Redesigning a three-helix minibinder against an Archangium histidine kinase domain

The target is a histidine kinase dimerization/phospho-acceptor domain-containing protein from Archangium, and the binder is a 65-residue minibinder.

Target sequence: MVPTPPTPSLPGVPERLRHVLSSVLEEEGACVPAPVRERILEALDAQLSTLLQDEHARELERRRQFVSRLSHDLRNHLSAARMGAQMIVRCPENVERVLAFSGKILDGIERADRKIQEMLDAYRPQG

Starting binder sequence: GLTQDEVESRALDLLSKRDDLRLKELFRLSENSMDLDEIFRAWDEFLGGQDARFERAVAEVRAAA

Structure prediction before any mutation:
């Protein structure tokens, strides 16, 4: 099985629009010279291809930005938790301090987990 | 000028560097302070700022759905 088009395909609405315009140009044939008709169809194909490529590029950029933001936030949560654990290790005999940092670490982990759940819900397919 | 991708990449880079500096400041405060309220207030401030940015990012994704 080989992908049919060598460039981004124009399936669905844009492709049907091109077909409709081509059909109208064919019906008016004597009014529009063939070279002009071909130039119009080439310009339409270029515009439709550009619009589809632009939409795809915008979606990929939104996903990249979101993944980068989530990765940054999670790294900060992990770094804060690591710092809290280091404070515990440095003075483990101070029970009140150990409990306080441990509680703060758990709260931070819960906040990070909620961000992951919110991201998964935001990208979850409806169905 | 710069593409939108290049502008956004540079902005994320600057934000990451600023947060790295803030984390180092939080670490130094935690090493040198005996005031847990002071430490945890700074801790919440460090993470709370990014929470607001993340909530906006989620809202943008949902709006673009």
């Amino acid at each position: 099985m080989v992908p049919t088009p060598p460039t981004p395909s124009l399936p669905g609405v844009p492709e049907r629009l091109r077909h409709v315009l081509s059909s109208v140009l064919e019906e008016e044939g004597a009014c529009v010279p063939a070279p002009v008709r071909e130039r119009i169809l080439e310009a339409l194909d270029a515009q439709l291809s550009t619009l589809l490529q632009d939409e795809h590029a915008r979606e990929l950029e939104r996903r990249r930005q979101f993944v980068s933001r989530l990765s940054h936030d999670l790294r900060n949560h992990l770094s804060a938790a690591r710092m809290g654990a280091q404070m515990i290790v440095r003075c483990p005999e101070n029970v009140e301090r150990v409990l306080a940092f441990s509680g703060k670490i758990l709260d931070g982990i819960e906040r990070a987990d909620r961000k992951i759940q919110e991201m998964l819900d935001a990208y979850r397919p409806q169905g | 000028g710069l593409t939108q991708d290049e502008v956004e990449s540079r902005a994320l880079d600057l934000l990451s560097k600023r947060d790295d500096l803030r984390l180092k400041e939080l670490f130094r405060l935690s090493e040198n302070s005996m005031d847990l309220d002071e430490i945890f207030r700074a801790w919440d401030e460090f993470l709370g700022g990014q929470d607001a940015r993340f909530e906006r990012a989620v809202a943008e994704v949902r709006a673009a759905a």

The structures and the binding outcomes described here are all computed, not measured, and any of them could be wrong.

1. In the L36M mutant, recognition of the target was predicted to be much poorer. Leu36 sits on the binder's second helix, where it packed against Arg97 and Phe101 of the target. With methionine there, the model no longer settled on a reliable placement of the binder, so there are no new contacts to compare. Methionine is also nonpolar and similar in size, so the contacts alone do not explain so large a drop. Its more flexible chain may have filled the same space less well. The starting design remained the running best.

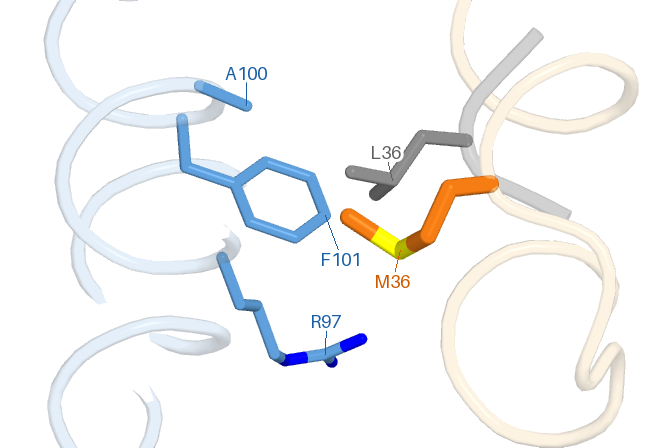
L36M close-up, with the old side chain in gray, the new one in orange and target residues Arg97, Ala100 and Phe101 in blue. The close-ups each come from a single predicted structure, whose polar contacts are dashed; the text goes by what most predictions agree on, which may be fewer bonds.

2. Predicted affinity for the F46H mutant went down. Phe46, also on helix 2, lay against the target's Asn76. Histidine made only slight contact with that residue. The neighborhood changed too: the binder's Gln50 lost its hydrogen bond to the backbone of Asp73, Asp51 lost its salt bridge with Arg111, and Phe54 came away from Phe66. A likely reason is that histidine's smaller, more polar ring filled the space less well than phenylalanine. The change was not kept.

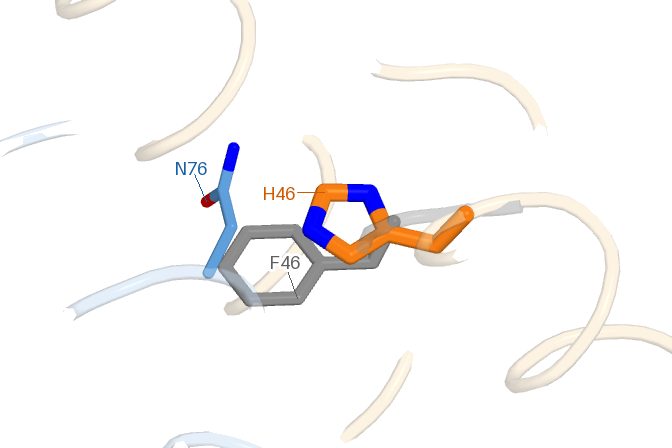
F46H close-up, showing the side chain at position 46 beside the target's Asn76.

3. A change was made to the binder's second helix: F40L. The predicted outcome for binding was a decline. Phe40 had packed on Ala100, Phe101 and Lys104 of the target. Leucine kept Ala100 and Lys104 but lost Phe101, and the binder's Leu36 let go of Phe101 as well, moving onto Glu96 and Ala100. Leucine is smaller and has no aromatic ring, which probably left the target's Phe101 less well covered. The running best was still the starting design.

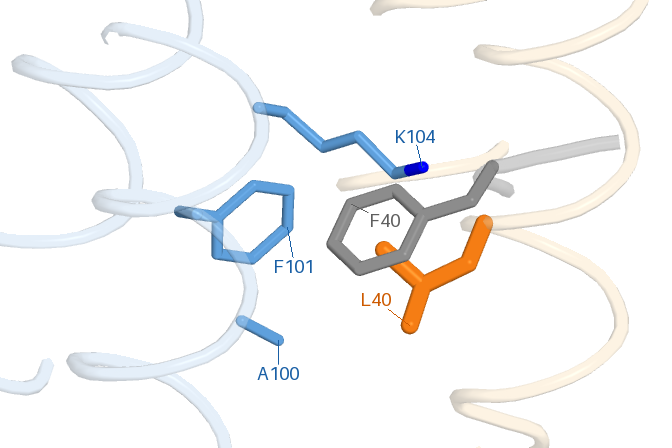
F40L close-up, with target residues Ala100, Phe101 and Lys104.

4. Binding of the target after I39L and E60D together was predicted to deteriorate. Ile39, on helix 2, packed on the target's Phe101, and leucine did the same. Glu60, on helix 3, had no steady contact with the target, and neither did the aspartate that replaced it. The differences lay on helix 1, where Asp19 lost its packing on His72, Leu26 left Met83 and Ser30 left Met87, while Leu23 and Lys24 moved onto Met83. Both changes are conservative, and the contacts do not show which one caused the shift. Neither was carried forward.

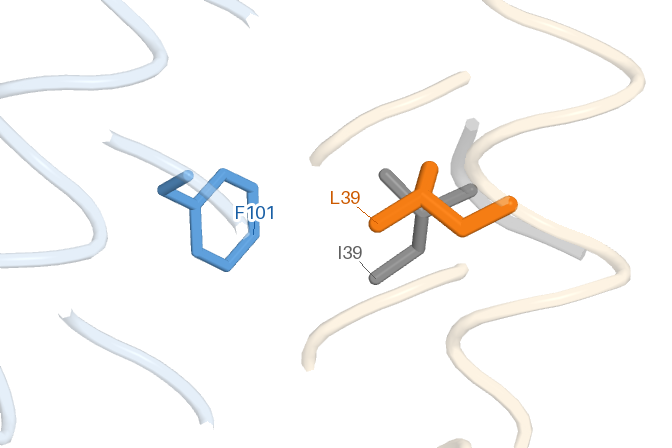
Close-up of the I39L change, with the target's Phe101.

5. The S16H mutant was expected to bind the target about as well as the running best did. Ser16, on helix 1, had made only marginal contact with the target's His72. The larger histidine ring packed against His72 properly, but at the far end of the interface the binder's Val61 lost its contact with Ala122. The extra contact at position 16 seems to have been worth little, perhaps because this spot lies at the margin of the interface. With no clear gain, the serine was retained.

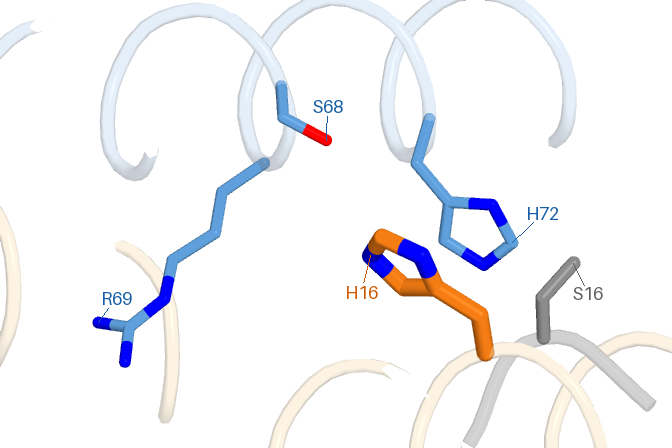
S16H close-up, with target residues Ser68, Arg69 and His72.

6. All told, the V58N mutant was predicted to bind the target much more weakly. Val58, on helix 3, packed on the target's Phe66. Asparagine still touched Phe66, but Gln50 lost its hydrogen bonds to the Asp73 backbone and to His77, and Val61 came off Ala122. The probable cause is polarity: an amide group gains little from lying against a phenylalanine ring, whereas valine suits it. The valine stayed in the running best.

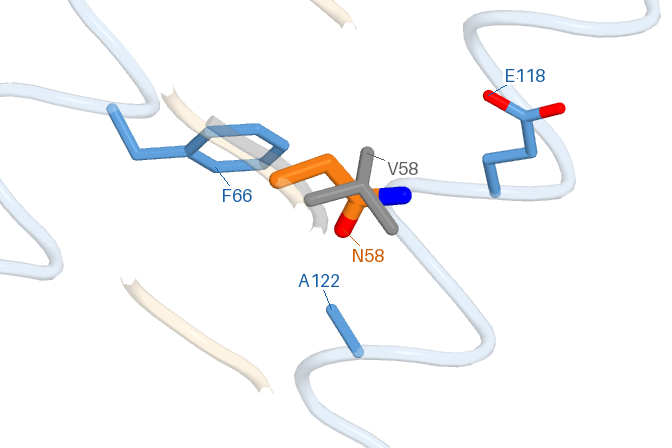
V58N close-up, with target residues Phe66, Glu118 and Ala122.

7. In the R53L mutant, recognition of the target was predicted to be far poorer. Arg53 sits on helix 3 and had no steady contact with the target in the running best. With leucine in its place, the predicted complex was too uncertain to read contacts from. The change removes a positive charge and adds a greasy side chain, but with no contact lost at this position, the interface does not explain the result. The arginine was kept.

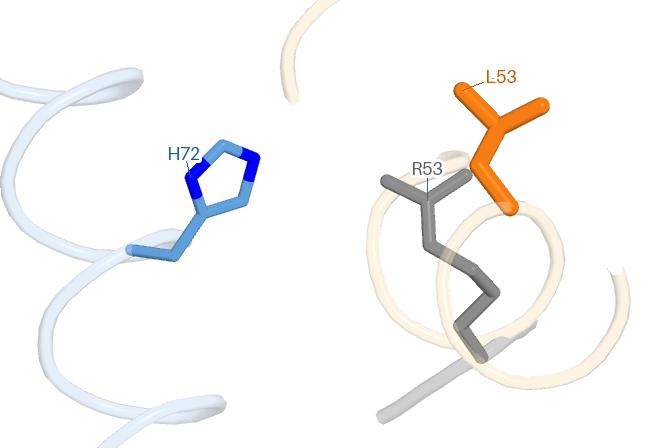
R53L close-up, with the mutant laid onto the earlier design's pose beside the target's His72.

8. Predicted affinity for the mutant carrying L36F and V61M went down sharply. Leu36 had packed on the target's Arg97 and Phe101, and Val61, on helix 3, on Phe66, Ala122 and Tyr123. The model gave no dependable position for either new side chain. Both replacements are nonpolar but larger than the originals, so crowding at one or both sites is a reasonable guess. The pair was tested only together, so the loss cannot be assigned to either change. The starting design remained the running best.

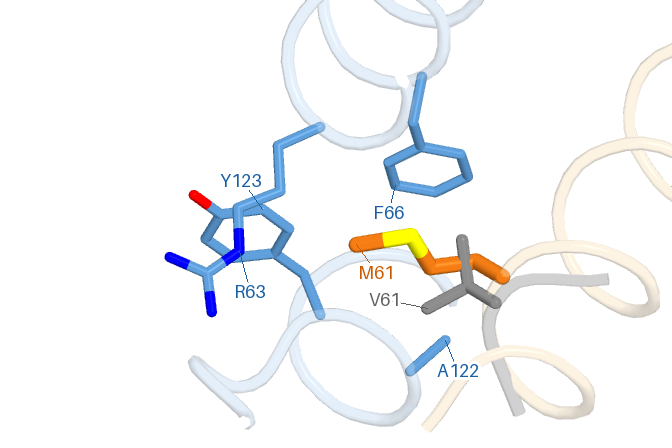
Close-up of the V61M change, with target residues Arg63, Phe66, Ala122 and Tyr123.

9. A change was made to the binder at position 46 again: F46Y. The predicted outcome for binding was a decline. Tyrosine kept the packing on the target's Asn76 and added a hydrogen bond to it. However, the whole binder shifted: on helix 1, Leu23 left Ser79, Leu26 left Met83, and Phe27 exchanged Met87 for Ser79 and Arg82. The added hydroxyl may have needed room that the original placement did not offer, and one new hydrogen bond did not make up for the rearrangement. Phe46 was retained.

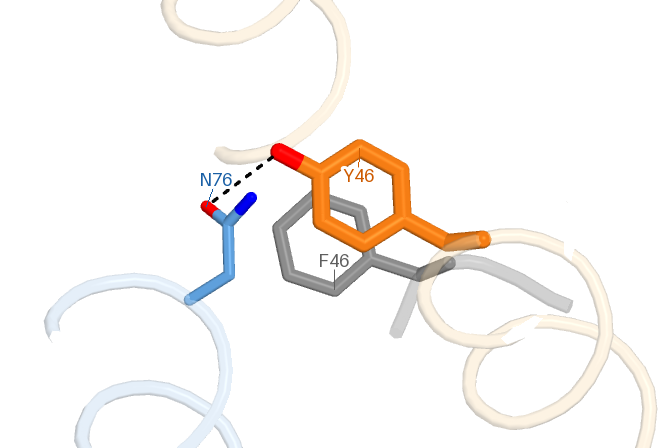
F46Y close-up, with the target's Asn76.

10. Binding of the target after D19L was predicted to deteriorate badly. Asp19, on helix 1, hydrogen-bonded to the target's His72 and Asn76 and also packed on His72. Leucine is of similar size but cannot form hydrogen bonds through its side chain, and the predicted complex lost its definition. The likeliest reading is that two polar target residues were left without their partner. The aspartate stayed.

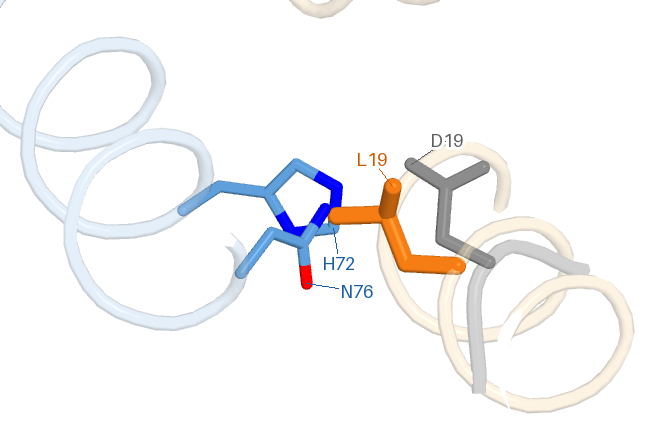
D19L close-up, with the mutant laid onto the earlier design's pose beside target residues His72 and Asn76.

11. The E60P mutant was expected to bind the target less avidly than the running best. Position 60, on helix 3, had no steady contact with the target before or after the change. The effects appeared elsewhere: Gln50 lost its hold on Asp73 and packed on Asn76, Leu47 left Arg111, and Asp51 gained a hydrogen bond to His77. Proline generally fits poorly inside a helix, so a disturbed third helix is a plausible cause. The change was dropped.

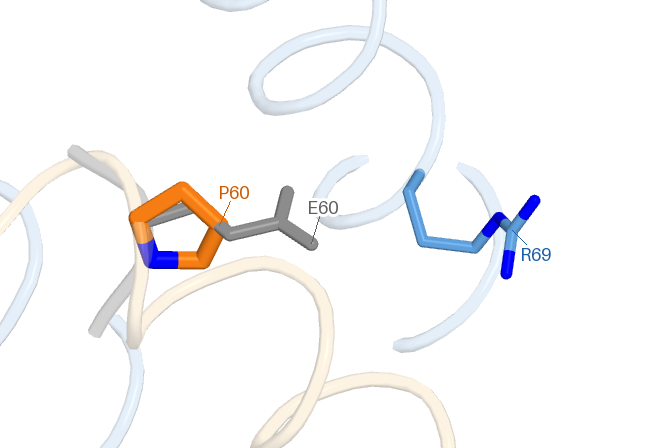
E60P close-up, with the target's Arg69.

12. All told, the mutant with F40Y and F46L was predicted to bind the target far more weakly. Phe40 had covered Ala100, Phe101 and Lys104 of the target, and Phe46 had lain on Asn76. No trustworthy placement came out for the pair. The first change adds a hydroxyl to an aromatic ring, and the second removes a ring altogether. Either could have been costly, and this test does not separate them. Both phenylalanines remained in the running best.

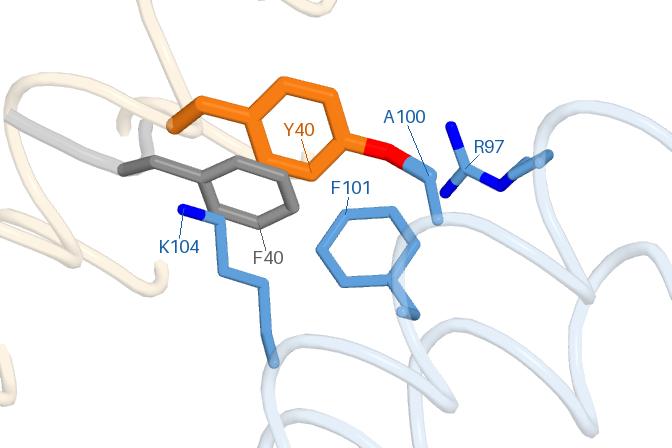
Close-up of the F40Y change, with target residues Arg97, Ala100, Phe101 and Lys104.

13. In the mutant carrying D19E and L47Y, recognition of the target was predicted to be much poorer. Asp19 held the target's His72 and Asn76 through hydrogen bonds, and Leu47, on helix 2, packed on His77 and Arg111. Glutamate keeps the negative charge on a longer chain, while tyrosine is much bulkier than leucine. The model could not place either one with confidence. A poor fit from added size is possible at both positions, but the two effects cannot be told apart. Neither change was adopted.

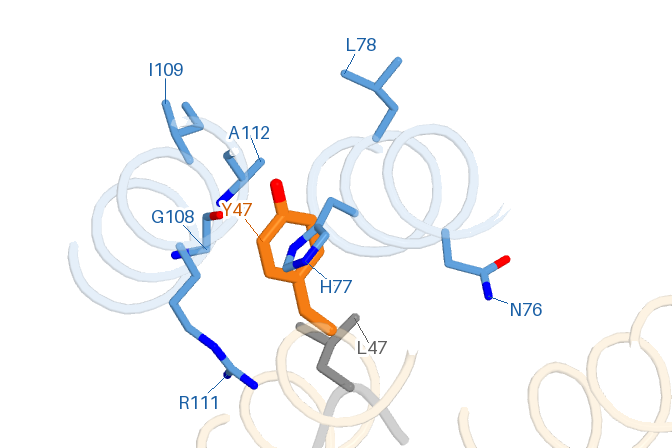
Close-up of the L47Y change, laid onto the earlier design's pose, with target residues that include Asn76, His77 and Arg111.

14. Predicted affinity for the mutant with S30Y and W43I went down by a large margin. Ser30, on helix 1, packed on the target's Met87. Trp43, on helix 2, spread over Ala80, Met83, Gly84, Phe101 and Lys104. The predicted pose became unreliable, so the new contacts are unknown. Isoleucine cannot cover the area that tryptophan did, which may account for much of the loss, though the bulky tyrosine at position 30 could also have contributed. The starting design was still the running best.

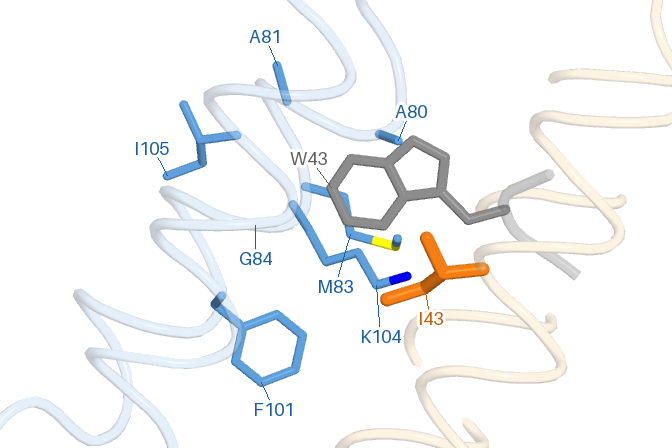
Close-up of the W43I change, with target residues that include Ala80, Met83, Gly84, Phe101 and Lys104.

15. Two changes were made to the binder: F27Y and Q50M. The predicted outcome for binding was an improvement. Phe27, on helix 1, had packed on the target's Met83 and Met87. Tyrosine kept Met83 and hydrogen-bonded to the backbone of Ser79. On helix 3, Gln50 gave up its hydrogen bonds to Asp73, Asn76 and His77, but methionine packed on all three. The binder shifted, and Leu12 came to rest on His72. Tyrosine's mix of ring and hydroxyl may suit this mixed surface, but the two changes were not tested apart. The double mutant became the running best.

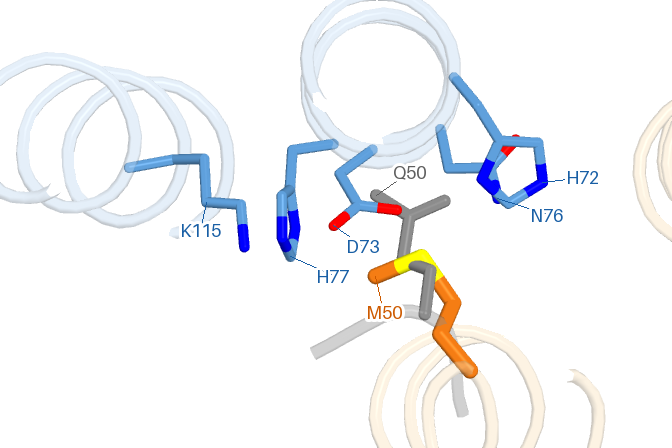
Close-up of the Q50M change, with target residues His72, Asp73, Asn76, His77 and Lys115.

16. Binding of the target after L47E, made on the new running best, was predicted to improve. Leu47 had packed on the target's Asn76 and His77. Glutamate stayed on His77 and formed a salt bridge with Arg111. On helix 1, Leu23 regained Ser79 and Leu26 regained Met83, while Tyr27 lost its hydrogen bond to the Ser79 backbone. The simplest explanation is charge: a negative side chain is a better partner for an arginine than leucine is. This mutant became the running best.

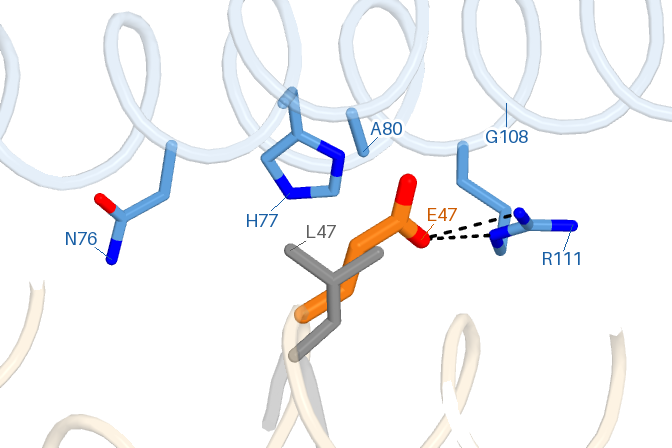
L47E close-up, with target residues Asn76, His77, Ala80, Gly108 and Arg111.

17. The mutant with Y27W and E47K was expected to bind the target far less avidly than the running best. By this stage Tyr27 packed on Met83, Gln86 and Met87 of the target and hydrogen-bonded to Gln86, while Glu47 paired with Arg111. Neither replacement could be placed reliably. Lysine puts a positive charge where a negative one had met an arginine, so repulsion is a likely contributor. The part played by the larger tryptophan is unknown. The running best did not change.

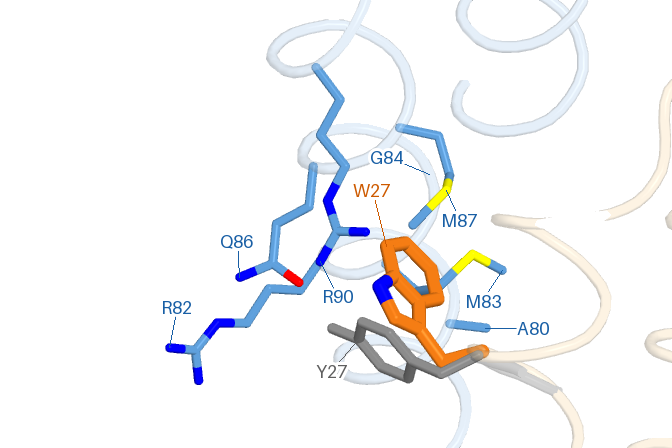
Close-up of the Y27W change, laid onto the earlier design's pose, with target residues that include Met83, Gln86 and Met87.

18. All told, the mutant with E47P and R53Q was predicted to bind the target much more weakly. Glu47 had packed on His77 and bridged to Arg111, and Arg53 had made only marginal contact with Asn76. The model gave no firm position for either new residue. Proline cannot form a salt bridge and tends to disturb a helix, which may explain the loss, but the change at position 53 was made at the same time. Neither was kept.

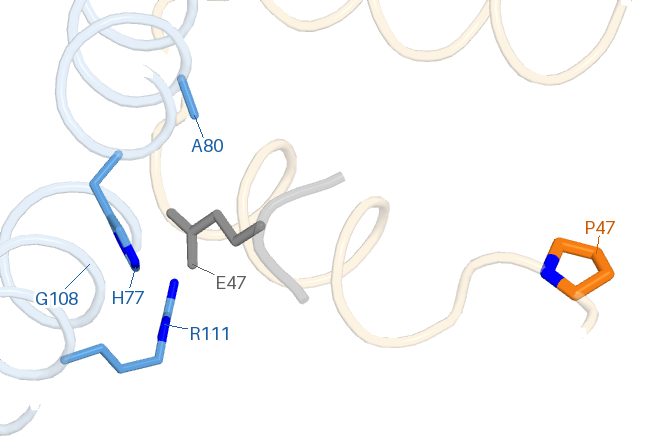
Close-up of the E47P change, laid onto the earlier design's pose, with target residues His77, Ala80, Gly108 and Arg111.

The best design overall was therefore the mutant from the sixteenth trial, which carries F27Y, Q50M and L47E and is predicted to bind far better than the starting design.

Final binder sequence: GLTQDEVESRALDLLSKRDDLRLKELYRLSENSMDLDEIFRAWDEFEGGMDARFERAVAEVRAAA

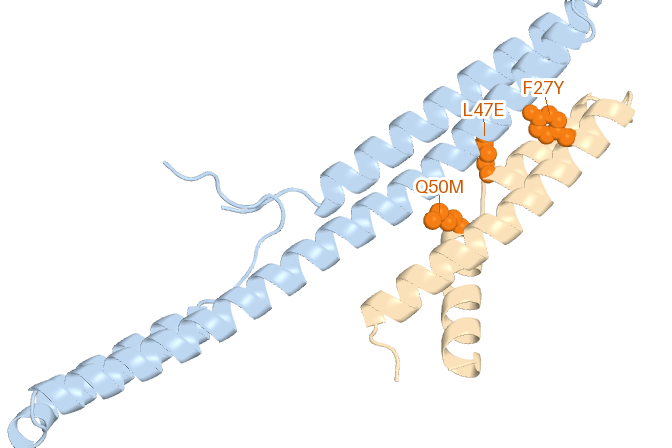
The whole final complex, with the target in pale blue, the binder in pale orange and the side chains that differ from the start as orange spheres.

What the predictions favor for this target is a binder with a greasy, aromatic center and well-placed negative charges around it. On helix 2, positions 36, 39, 40 and 43 cover the target's Phe101 and its neighbors. Leucine at 36 and phenylalanine at 40 did better than the alternatives tried, and Trp43 makes the broadest contact, though its one replacement was tested alongside another change. Phe46 is also best left alone, since both histidine and tyrosine lowered the prediction when tried singly.

The acidic positions face polar or positively charged target residues. Asp19 should keep its hydrogen bonds to His72 and Asn76; leucine there was very costly. Glutamate at 47 suits Arg111 and improved on leucine. Lysine, proline and tyrosine at 47 all came with large losses, but always beside a second change. Asp44, which pairs with Lys104 and Arg111, and Glu31, which pairs with Arg90, were never varied and are reasonable to keep.

Tyrosine at 27 and methionine at 50 are favored as a pair, with their separate shares unknown. On helix 3, asparagine at 58 and proline at 60 are best avoided, and Arg53 should stay even though its contacts do not explain why. Position 16 tolerated histidine without a clear gain, which makes it one of the freer places to try something new.